Nanobody variants against the hydrogenase maturation factor HypA

HypA is a bacterial protein that helps deliver nickel to hydrogenases as they mature. The site considered here combines one face of its N-terminal helix with a neighbouring β-strand near the C-terminus and the strands and loops around it. The binder is a 126-residue nanobody (VHH). All structures and binding effects described here are computed, and none is measured.

Target sequence: MHETSIVNSIMRTLEQEFEREKLNKMKAIHLKVGVLSNIEPRLLHNAYSAYHLSNPGYHHVELHIESTPLKIQCEVCNHITDVQNYRFICENCDRPSKNVIQGEEMLIHKVEFED

Starting nanobody sequence: EVQLVESGGGLVQPGGSLRLSCAASGRTFSNYALAWYRQAPGKGRELVAGISSGGRTDYADSVKGRFTISRDNAKNTLYLQMNSLRPEDTAVYYCVASYLFIDVNGKLYFGGDSYWGQGTLVTVSS

Here is the predicted structure of the unmutated complex.
């Protein structure tokens, strides 16, 4: 749905972050997207392919997407739990927790450049 | 992988200045976003300042206007200029590197996997 907007935002962000000489050497973009971000990697890849039609200078730049798992940190005991089946309960003390520390992100994790 | 070594810490009177340096080993320094964190005795680590690989900066409210983060990619060095120091700035200061500290909207994000130095102590007291 909004995958095209996300791709545009990624590419704009990279253009603001790096100078033209460095952008010309880009080889790959690595994203981390959390499972709660509601981003389907296949749809994001499709939007990225469509972006190349209007922006052929980047067609050689690979897009890699890693989904990150859901984690909570208990407010009482500070234990970090890998959340399974959306069960937001600390595995150490059995208290529910709303403190999500991973799984909602949409990050540009790494950019690879030519040597 | 990058290795980070901080220097420049020491004892300084309130109102004084110090410049911290962080030397990095590794050939990919220019690809990293960098940050300074600090940890006062008995407290958790807190972000002080960050600088993206492209040079965009962000600061904790408590240090805005007093501290300046900068980087010199030719020398593989991160700096923190600390002016108008206060006793509450007393802490161990850590140099931190990550590939990028950016979300897809261009906002700086200082979390996730990172490389940490060993720290340098700054003491501000009369």
């Amino acid at each position: 749905m909004h995958e095209t907007s996300i791709v545009n935002s990624i590419m704009r962000t990279l253009e603001q972050e790096f100078e033209r000489e460095k952008l010309n050497k880009m080889k790959a973009i690595h994203l981390k997207v959390g499972v709660l971000s509601n981003i389907e990697p296949r749809l994001l890849h499709n939007a990225y392919s469509a972006y190349h039609l209007s922006n052929p200078g980047y067609h050689h730049v690979e897009l890699h997407i890693e989904s990150t798992p859901l984690k909570i940190q208990c407010e009482v005991c500070n234990h970090i739990t890998d959340v399974q089946n959306y069960r937001f309960i600390c595995e150490n003390c059995d208290r529910p927790s709303k403190n999500v520390i991973q799984g909602e992100e949409m990050l540009i994790h790494k950019v690879e450049f030519e040597d | 992988e990058v290795q980070l070594v901080e220097s420049g810490g020491g004892l300084v009177q309130p109102g004084g200045s110090l410049r911290l340096s962080c030397a990095a080993s590794g050939r990919t320094f220019s690809n990293y976003a960098l940050a300074w964190y600090r940890q006062a005795p008995g407290k958790g680590r807190e972000l002080v300042a960050g600088i993206s690989s492209g040079g965009r900066t962000d600061y904790a409210d408590s240090v805005k206007g007093r501290f300046t983060i900068s980087r010199d990619n030719a020398k593989n060095t991160l700096y923190l200029q600390m002016n108008s120091l206060r006793p509450e700035d007393t802490a161990v200061y850590y140099c931190v590197a990550s590939y990028l500290f950016i979300d897809v909207n261009g906002k700086l994000y200082f979390g996730g996997d990172s490389y940490w130095g060993q720290g340098t102590l700054v003491t501000v007291s009369s």

Residues are numbered sequentially along each chain, without an antibody numbering scheme. In the starting model, the binder's CDR3 runs along the target strand, with binder L100, I102 and V104 making backbone hydrogen bonds to target H109, I108 and M106, respectively. CDR2 gathers around E17 on the target helix, and CDR1 reaches target K22. Each mutant is made from, and compared with, the parent, meaning the best design up to that point.

The predicted outcome of G112N for engagement of HypA is a loss. Binder G112, in CDR3, has no stable contact with the target, and with asparagine there the nanobody cannot be placed reliably. The swap adds a polar side chain and removes some backbone freedom, but the contacts do not explain why this parent suffers. The starting design remains the parent.

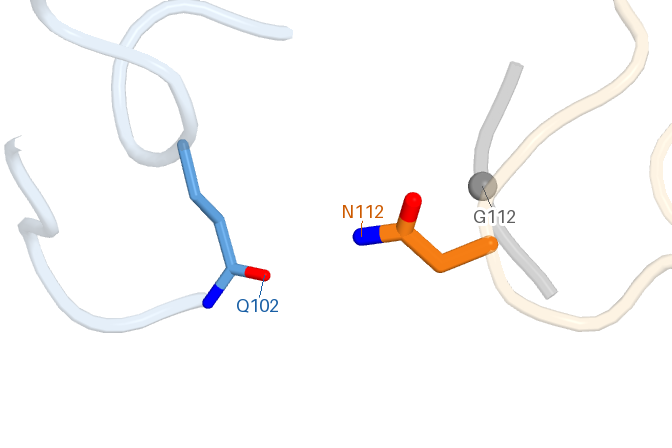
G112N is shown with target Q102, with the old residue in gray, the new side chain in orange and the target residue in blue. Throughout, dashed lines are the polar contacts of just the one model drawn; the discussion ignores those that don't recur across predictions.

Binding to HypA, given S52T, is predicted to rise. Binder S52, in CDR2, hydrogen-bonds to target E17, and threonine keeps both the hydroxyl and the bond. Its extra methyl group may help hold the side chain in a useful orientation, though the contacts themselves show no difference. S52T is carried forward.

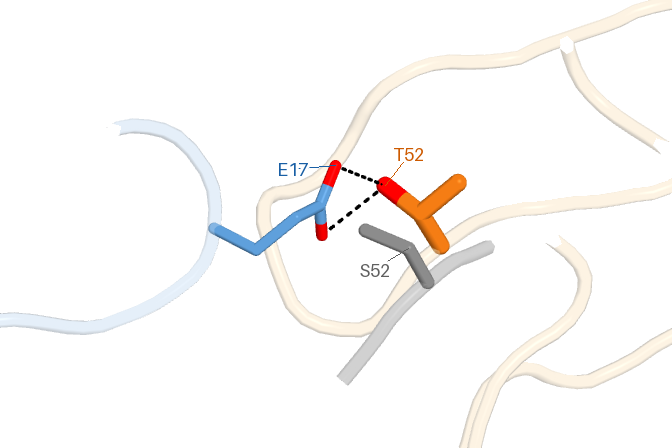
S52T is shown with target E17.

Consider Y109N, which is predicted to hurt binding. The binder's CDR3 tyrosine rests against target L107, whereas the asparagine mutant has no dependable bound arrangement. One plausible reading is that a polar amide is a poor neighbour for this hydrophobic patch of the target strand. The swap is dropped.

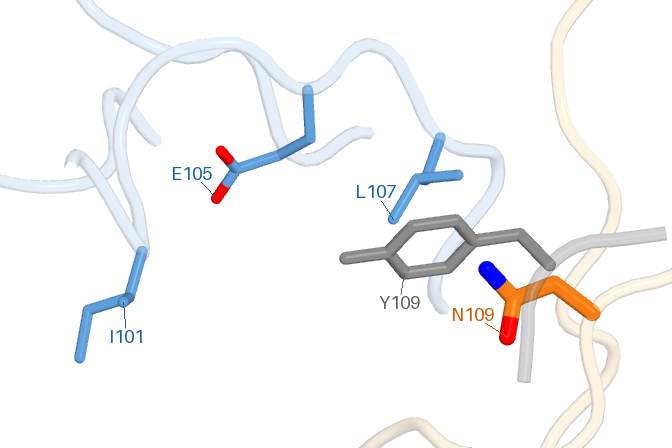
Y109N is shown with target I101, E105 and L107.

For G112N on the parent carrying S52T, the computed verdict is a large loss. Binder G112 again has no lasting partner on the target, and the mutant again gives no trustworthy model of the complex. An effect on the shape of CDR3 is possible, but no particular contact accounts for the result. The parent is unchanged.

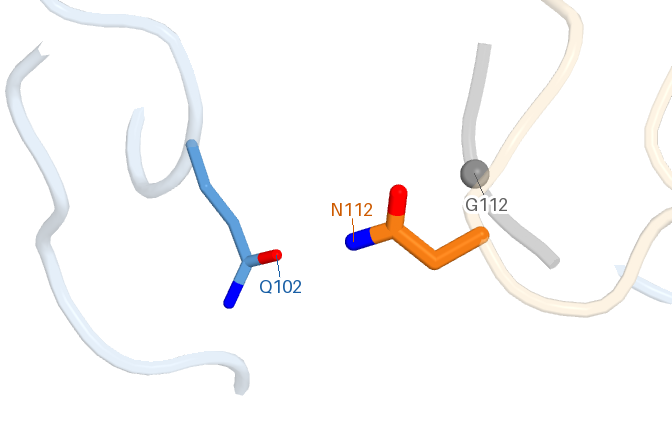
G112N is shown near target Q102, with the mutant laid onto the parent's pose.

V104Q is expected to leave the binder holding HypA far less tightly. Binder V104, in CDR3, nestles among target I6, I10, M106 and L107, where helix and strand meet, and its backbone hydrogen-bonds to that of M106. With glutamine, no convincing binding mode emerges. Burying an amide among these nonpolar side chains would probably strip it of water without offering new partners. Valine stays.

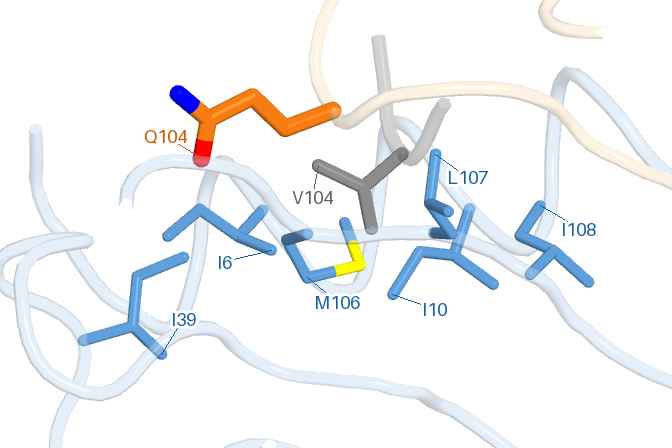
V104Q is shown with target I6, I10, I39, M106, L107 and I108.

In the V104P mutant, the modelled interaction with HypA is greatly weakened. The valine's hydrophobic contacts and its backbone bond to target M106 give way to an uncertain placement of the whole binder. Proline is nonpolar, but it lacks a backbone NH and restricts the chain's geometry, so it likely interferes with pairing along the target strand. The parent keeps V104.

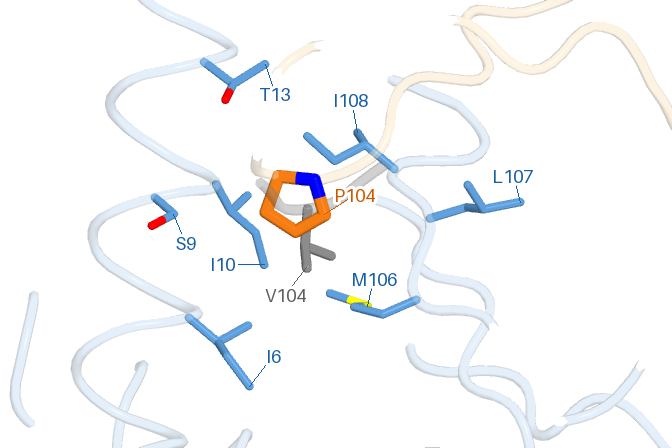
V104P is shown with target I6, S9, I10, T13, M106, L107 and I108.

The predicted outcome of F101G+I102L is an improvement. Binder position 101, in CDR3, makes no consistent target contact as either phenylalanine or glycine. Binder I102 lies against target T13 and E17, and leucine retains the E17 contact and the backbone bond to target I108 while giving up T13. Elsewhere, binder S53 loses a hydrogen bond to target E17. These changes do not explain the gain, and because the swaps arrive together, neither can be credited alone. Both pass into the new parent.

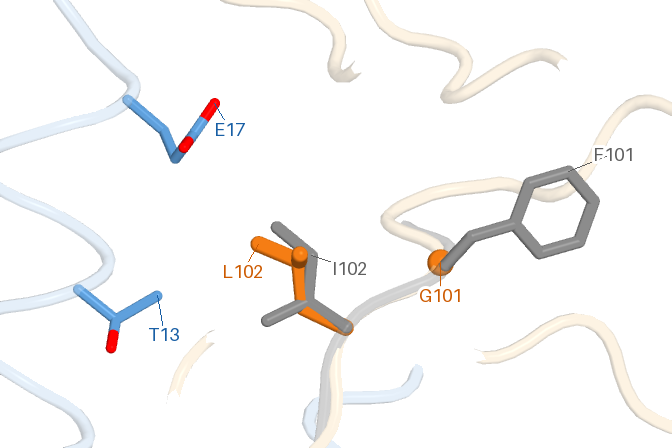
F101G+I102L is shown with target T13 and E17.

With G54S, predicted binding stays about level. Binder G54, in CDR2, only grazes target E17, while serine sits against it and hydrogen-bonds to it through both backbone and side chain. At the same time, binder T52 stops packing against that glutamate. The two CDR2 residues may simply be trading contacts with one partner, for little net benefit. The parent keeps glycine.

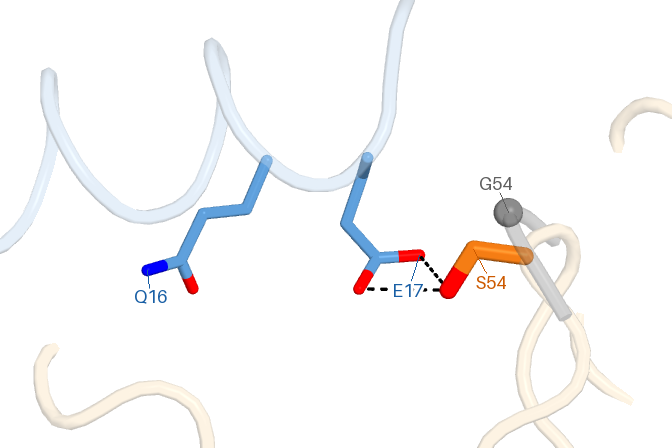
G54S is shown with target Q16 and E17.

Take D103Y, which is predicted to hurt binding badly. Binder D103, in CDR3, has only marginal contact with target M106, L107 and I108, yet the tyrosine mutant cannot be positioned with any certainty. This position lies between binder L102 and V104, both of which pair with the target strand, so a bulky ring or the loss of the aspartate could disturb that stretch. The swap is not kept.

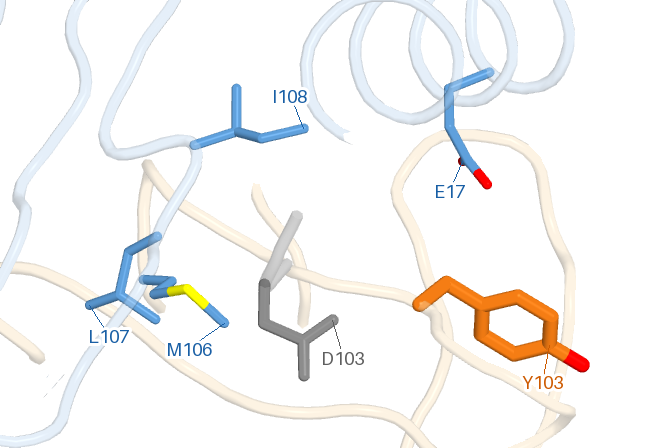
D103Y is shown with target E17, M106, L107 and I108, with the mutant laid onto the parent's pose.

For Y109A, the computed verdict is a gain. Where the binder's tyrosine leans on target L107, alanine just brushes it. Binder Y99 picks up a contact with target H109, and binder T52 loses its packing against target E17. The ring at binder position 109 thus appears dispensable, which suggests that the trouble with Y109N lies with asparagine itself, although the parents differ. A small nonpolar residue may let CDR3 settle better along the strand. Y109A joins the parent.

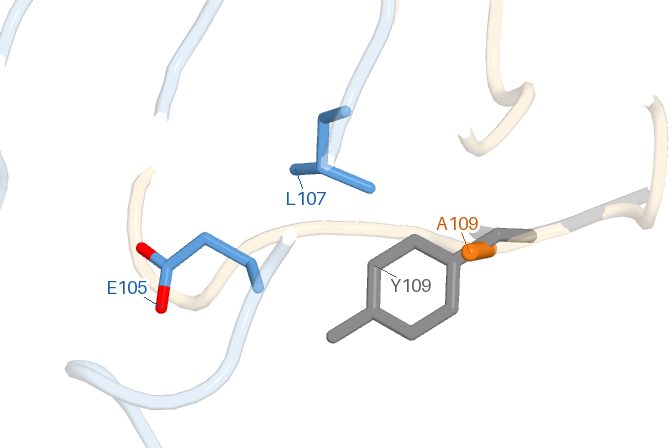
Y109A is shown with target E105 and L107.

D103I+D113W is expected to leave the nanobody binding much less tightly. In the parent's CDR3, D103 skims target M106, L107 and I108, and D113 forms a salt bridge with target K32. The double mutant has no well-defined position on HypA. Tryptophan cannot replace the charge pairing, and D103Y has already suggested that position 103 is sensitive, so either swap or both could be responsible. Both aspartates stay.

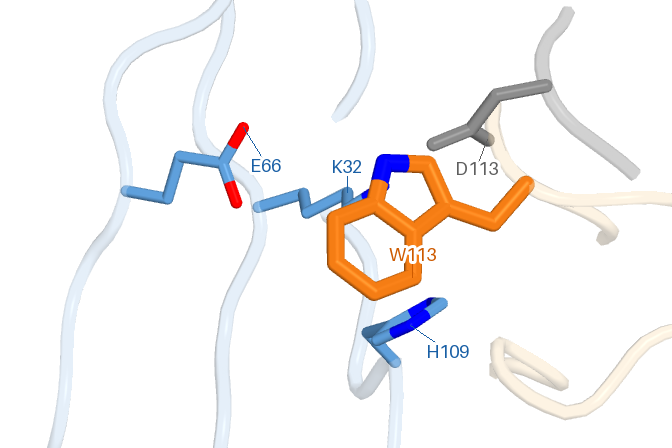
D113W is shown with target K32, E66 and H109, with the mutant laid onto the parent's pose.

In the V104L mutant, the modelled interaction is weakened. Leucine preserves the binder's backbone hydrogen bonds to target S9 and M106 and still touches target I10 and M106, but it exchanges the contact with target I6 for one with L107. Binder T52 regains its packing against target E17, while binder Y99 loses target H109 and binder G106 loses its backbone bond to target T13. The longer side chain seems to fit the groove differently and shift the loop. The penalty is milder than with glutamine or proline, as might be expected of a swap that keeps both hydrophobicity and backbone pairing. Valine is retained.

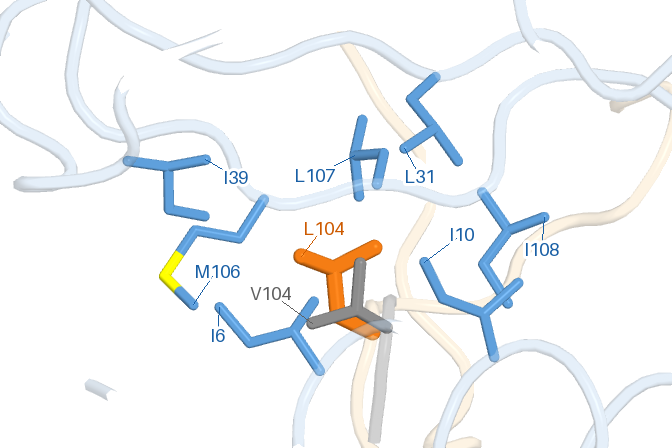
V104L is shown with target I6, I10, L31, I39, M106, L107 and I108.

The predicted outcome of L102H for engagement of HypA is a large loss. Like the binder's leucine, histidine lies against target E17 and keeps the backbone bond to target I108. It also touches target T13 and adds a hydrogen bond to E17, while binder G106 loses its backbone bond to T13. The added contacts may not repay the cost of partly burying a polar ring at a position that accepts isoleucine and leucine. The parent keeps L102.

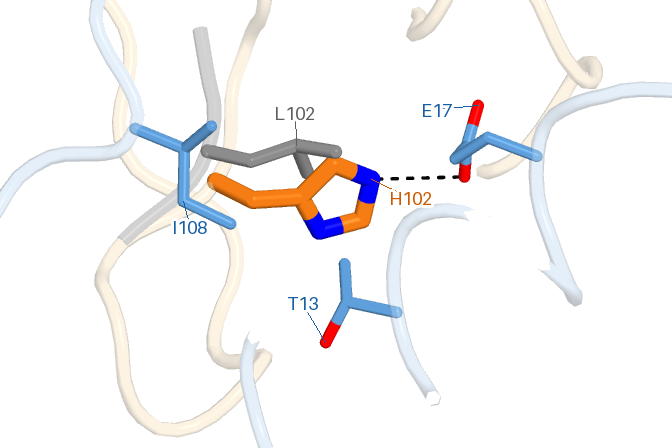
L102H is shown with target T13, E17 and I108.

Given G112N on the parent that now carries S52T+F101G+I102L+Y109A, predicted binding rises. Binder G112 makes glancing contact with target I101, and asparagine reaches target K71, I101 and Q102, all only lightly. Such faint contacts hardly explain why a swap that is unfavourable in two earlier parents helps here. CDR3 has since acquired F101G, I102L and Y109A, and the altered loop, with two fewer aromatic rings, may accommodate asparagine more easily. G112N is carried forward.

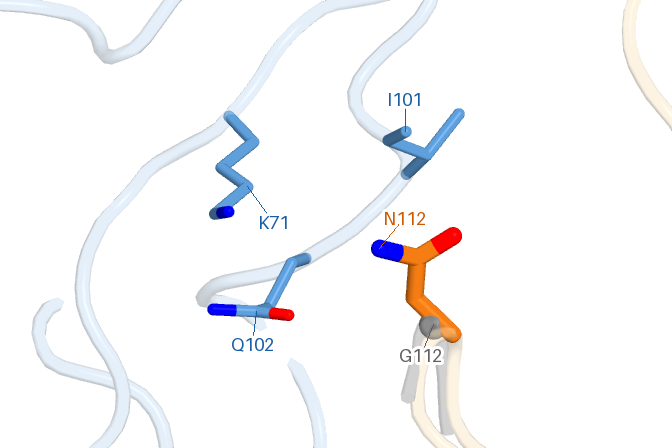
G112N is shown with target K71, I101 and Q102.

Now consider L100F, which is predicted to hurt binding severely. Binder L100, in CDR3, fits against target F18 and I108. Phenylalanine keeps both and also reaches target L14, E17 and V111, so a shortage of contacts is not the explanation. The rigid, larger ring may crowd the space between helix and strand, where leucine fits comfortably. The swap is dropped.

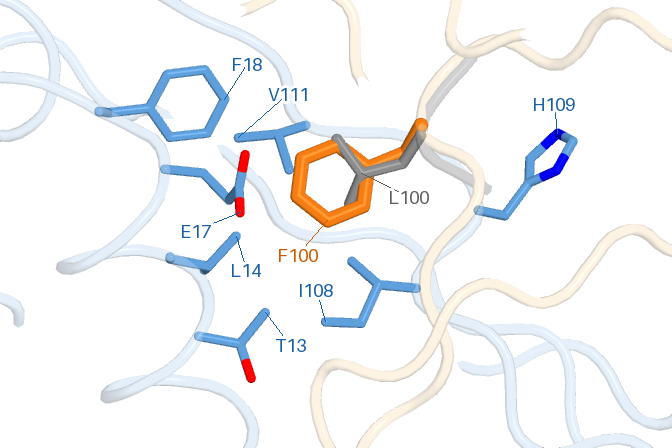
L100F is shown with target T13, L14, E17, F18, I108, H109 and V111.

For G111F, the computed verdict is a large loss. Binder G111, in CDR3, scarcely meets target L107, while phenylalanine presses against target Q102, E105 and L107. Here too, the extra contact does not account for the result. The ring may be poorly suited to this partly polar surface, or the loop may depend on glycine's small size and flexibility. Glycine stays.

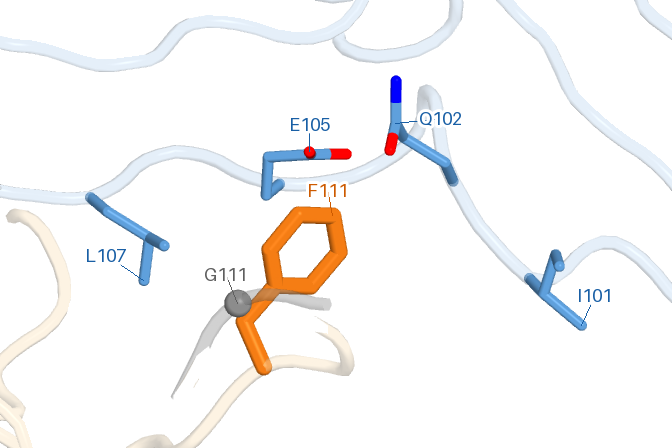
G111F is shown with target I101, Q102, E105 and L107.

The best design of the series is S52T+F101G+I102L+Y109A+G112N. It is predicted to bind far better than the starting nanobody, and its interface is modelled with confidence.

Best design sequence: EVQLVESGGGLVQPGGSLRLSCAASGRTFSNYALAWYRQAPGKGRELVAGITSGGRTDYADSVKGRFTISRDNAKNTLYLQMNSLRPEDTAVYYCVASYLGLDVNGKLAFGNDSYWGQGTLVTVSS

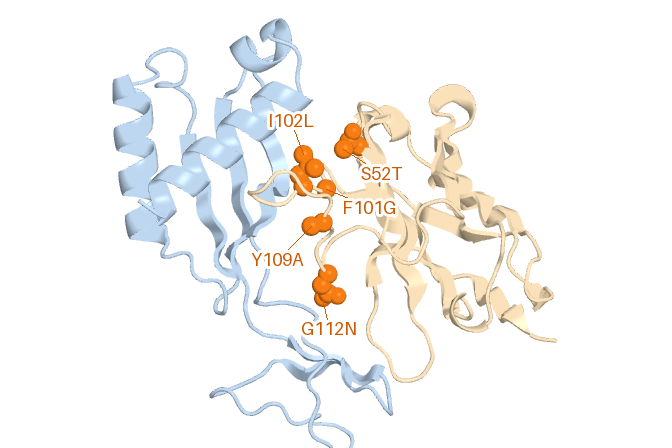
The whole final complex is shown with HypA in pale blue, the nanobody in pale orange and the side chains that differ from the start as orange spheres.

Against this site on HypA, the predictions favor a CDR3 that pairs with the target strand and sets modestly sized aliphatic side chains between that strand and the helix. Binder L102 and V104 supply the backbone bonds to target I108 and M106. Valine is the best residue tried at binder position 104, facing target I6, I10 and M106, and leucine suits both position 100, against target F18 and I108, and position 102, against target E17. Around this core, binder Y99 lies on target H109 and K110, and salt bridges join binder R56 to target E17 and binder D113 to target K32, although no single swap tests those residues.

Away from the core, the predictions favor threonine at binder position 52, alanine at 109, and keeping D103 and G111. G101 is favored as a pair with L102, and N112 only in the loop that already carries the other CDR3 swaps. They argue against polar side chains at binder positions 102, 104 and 109, proline in the pairing stretch, and aromatic bulk at 100, 103 or 111, even where the larger side chain touches more of the target.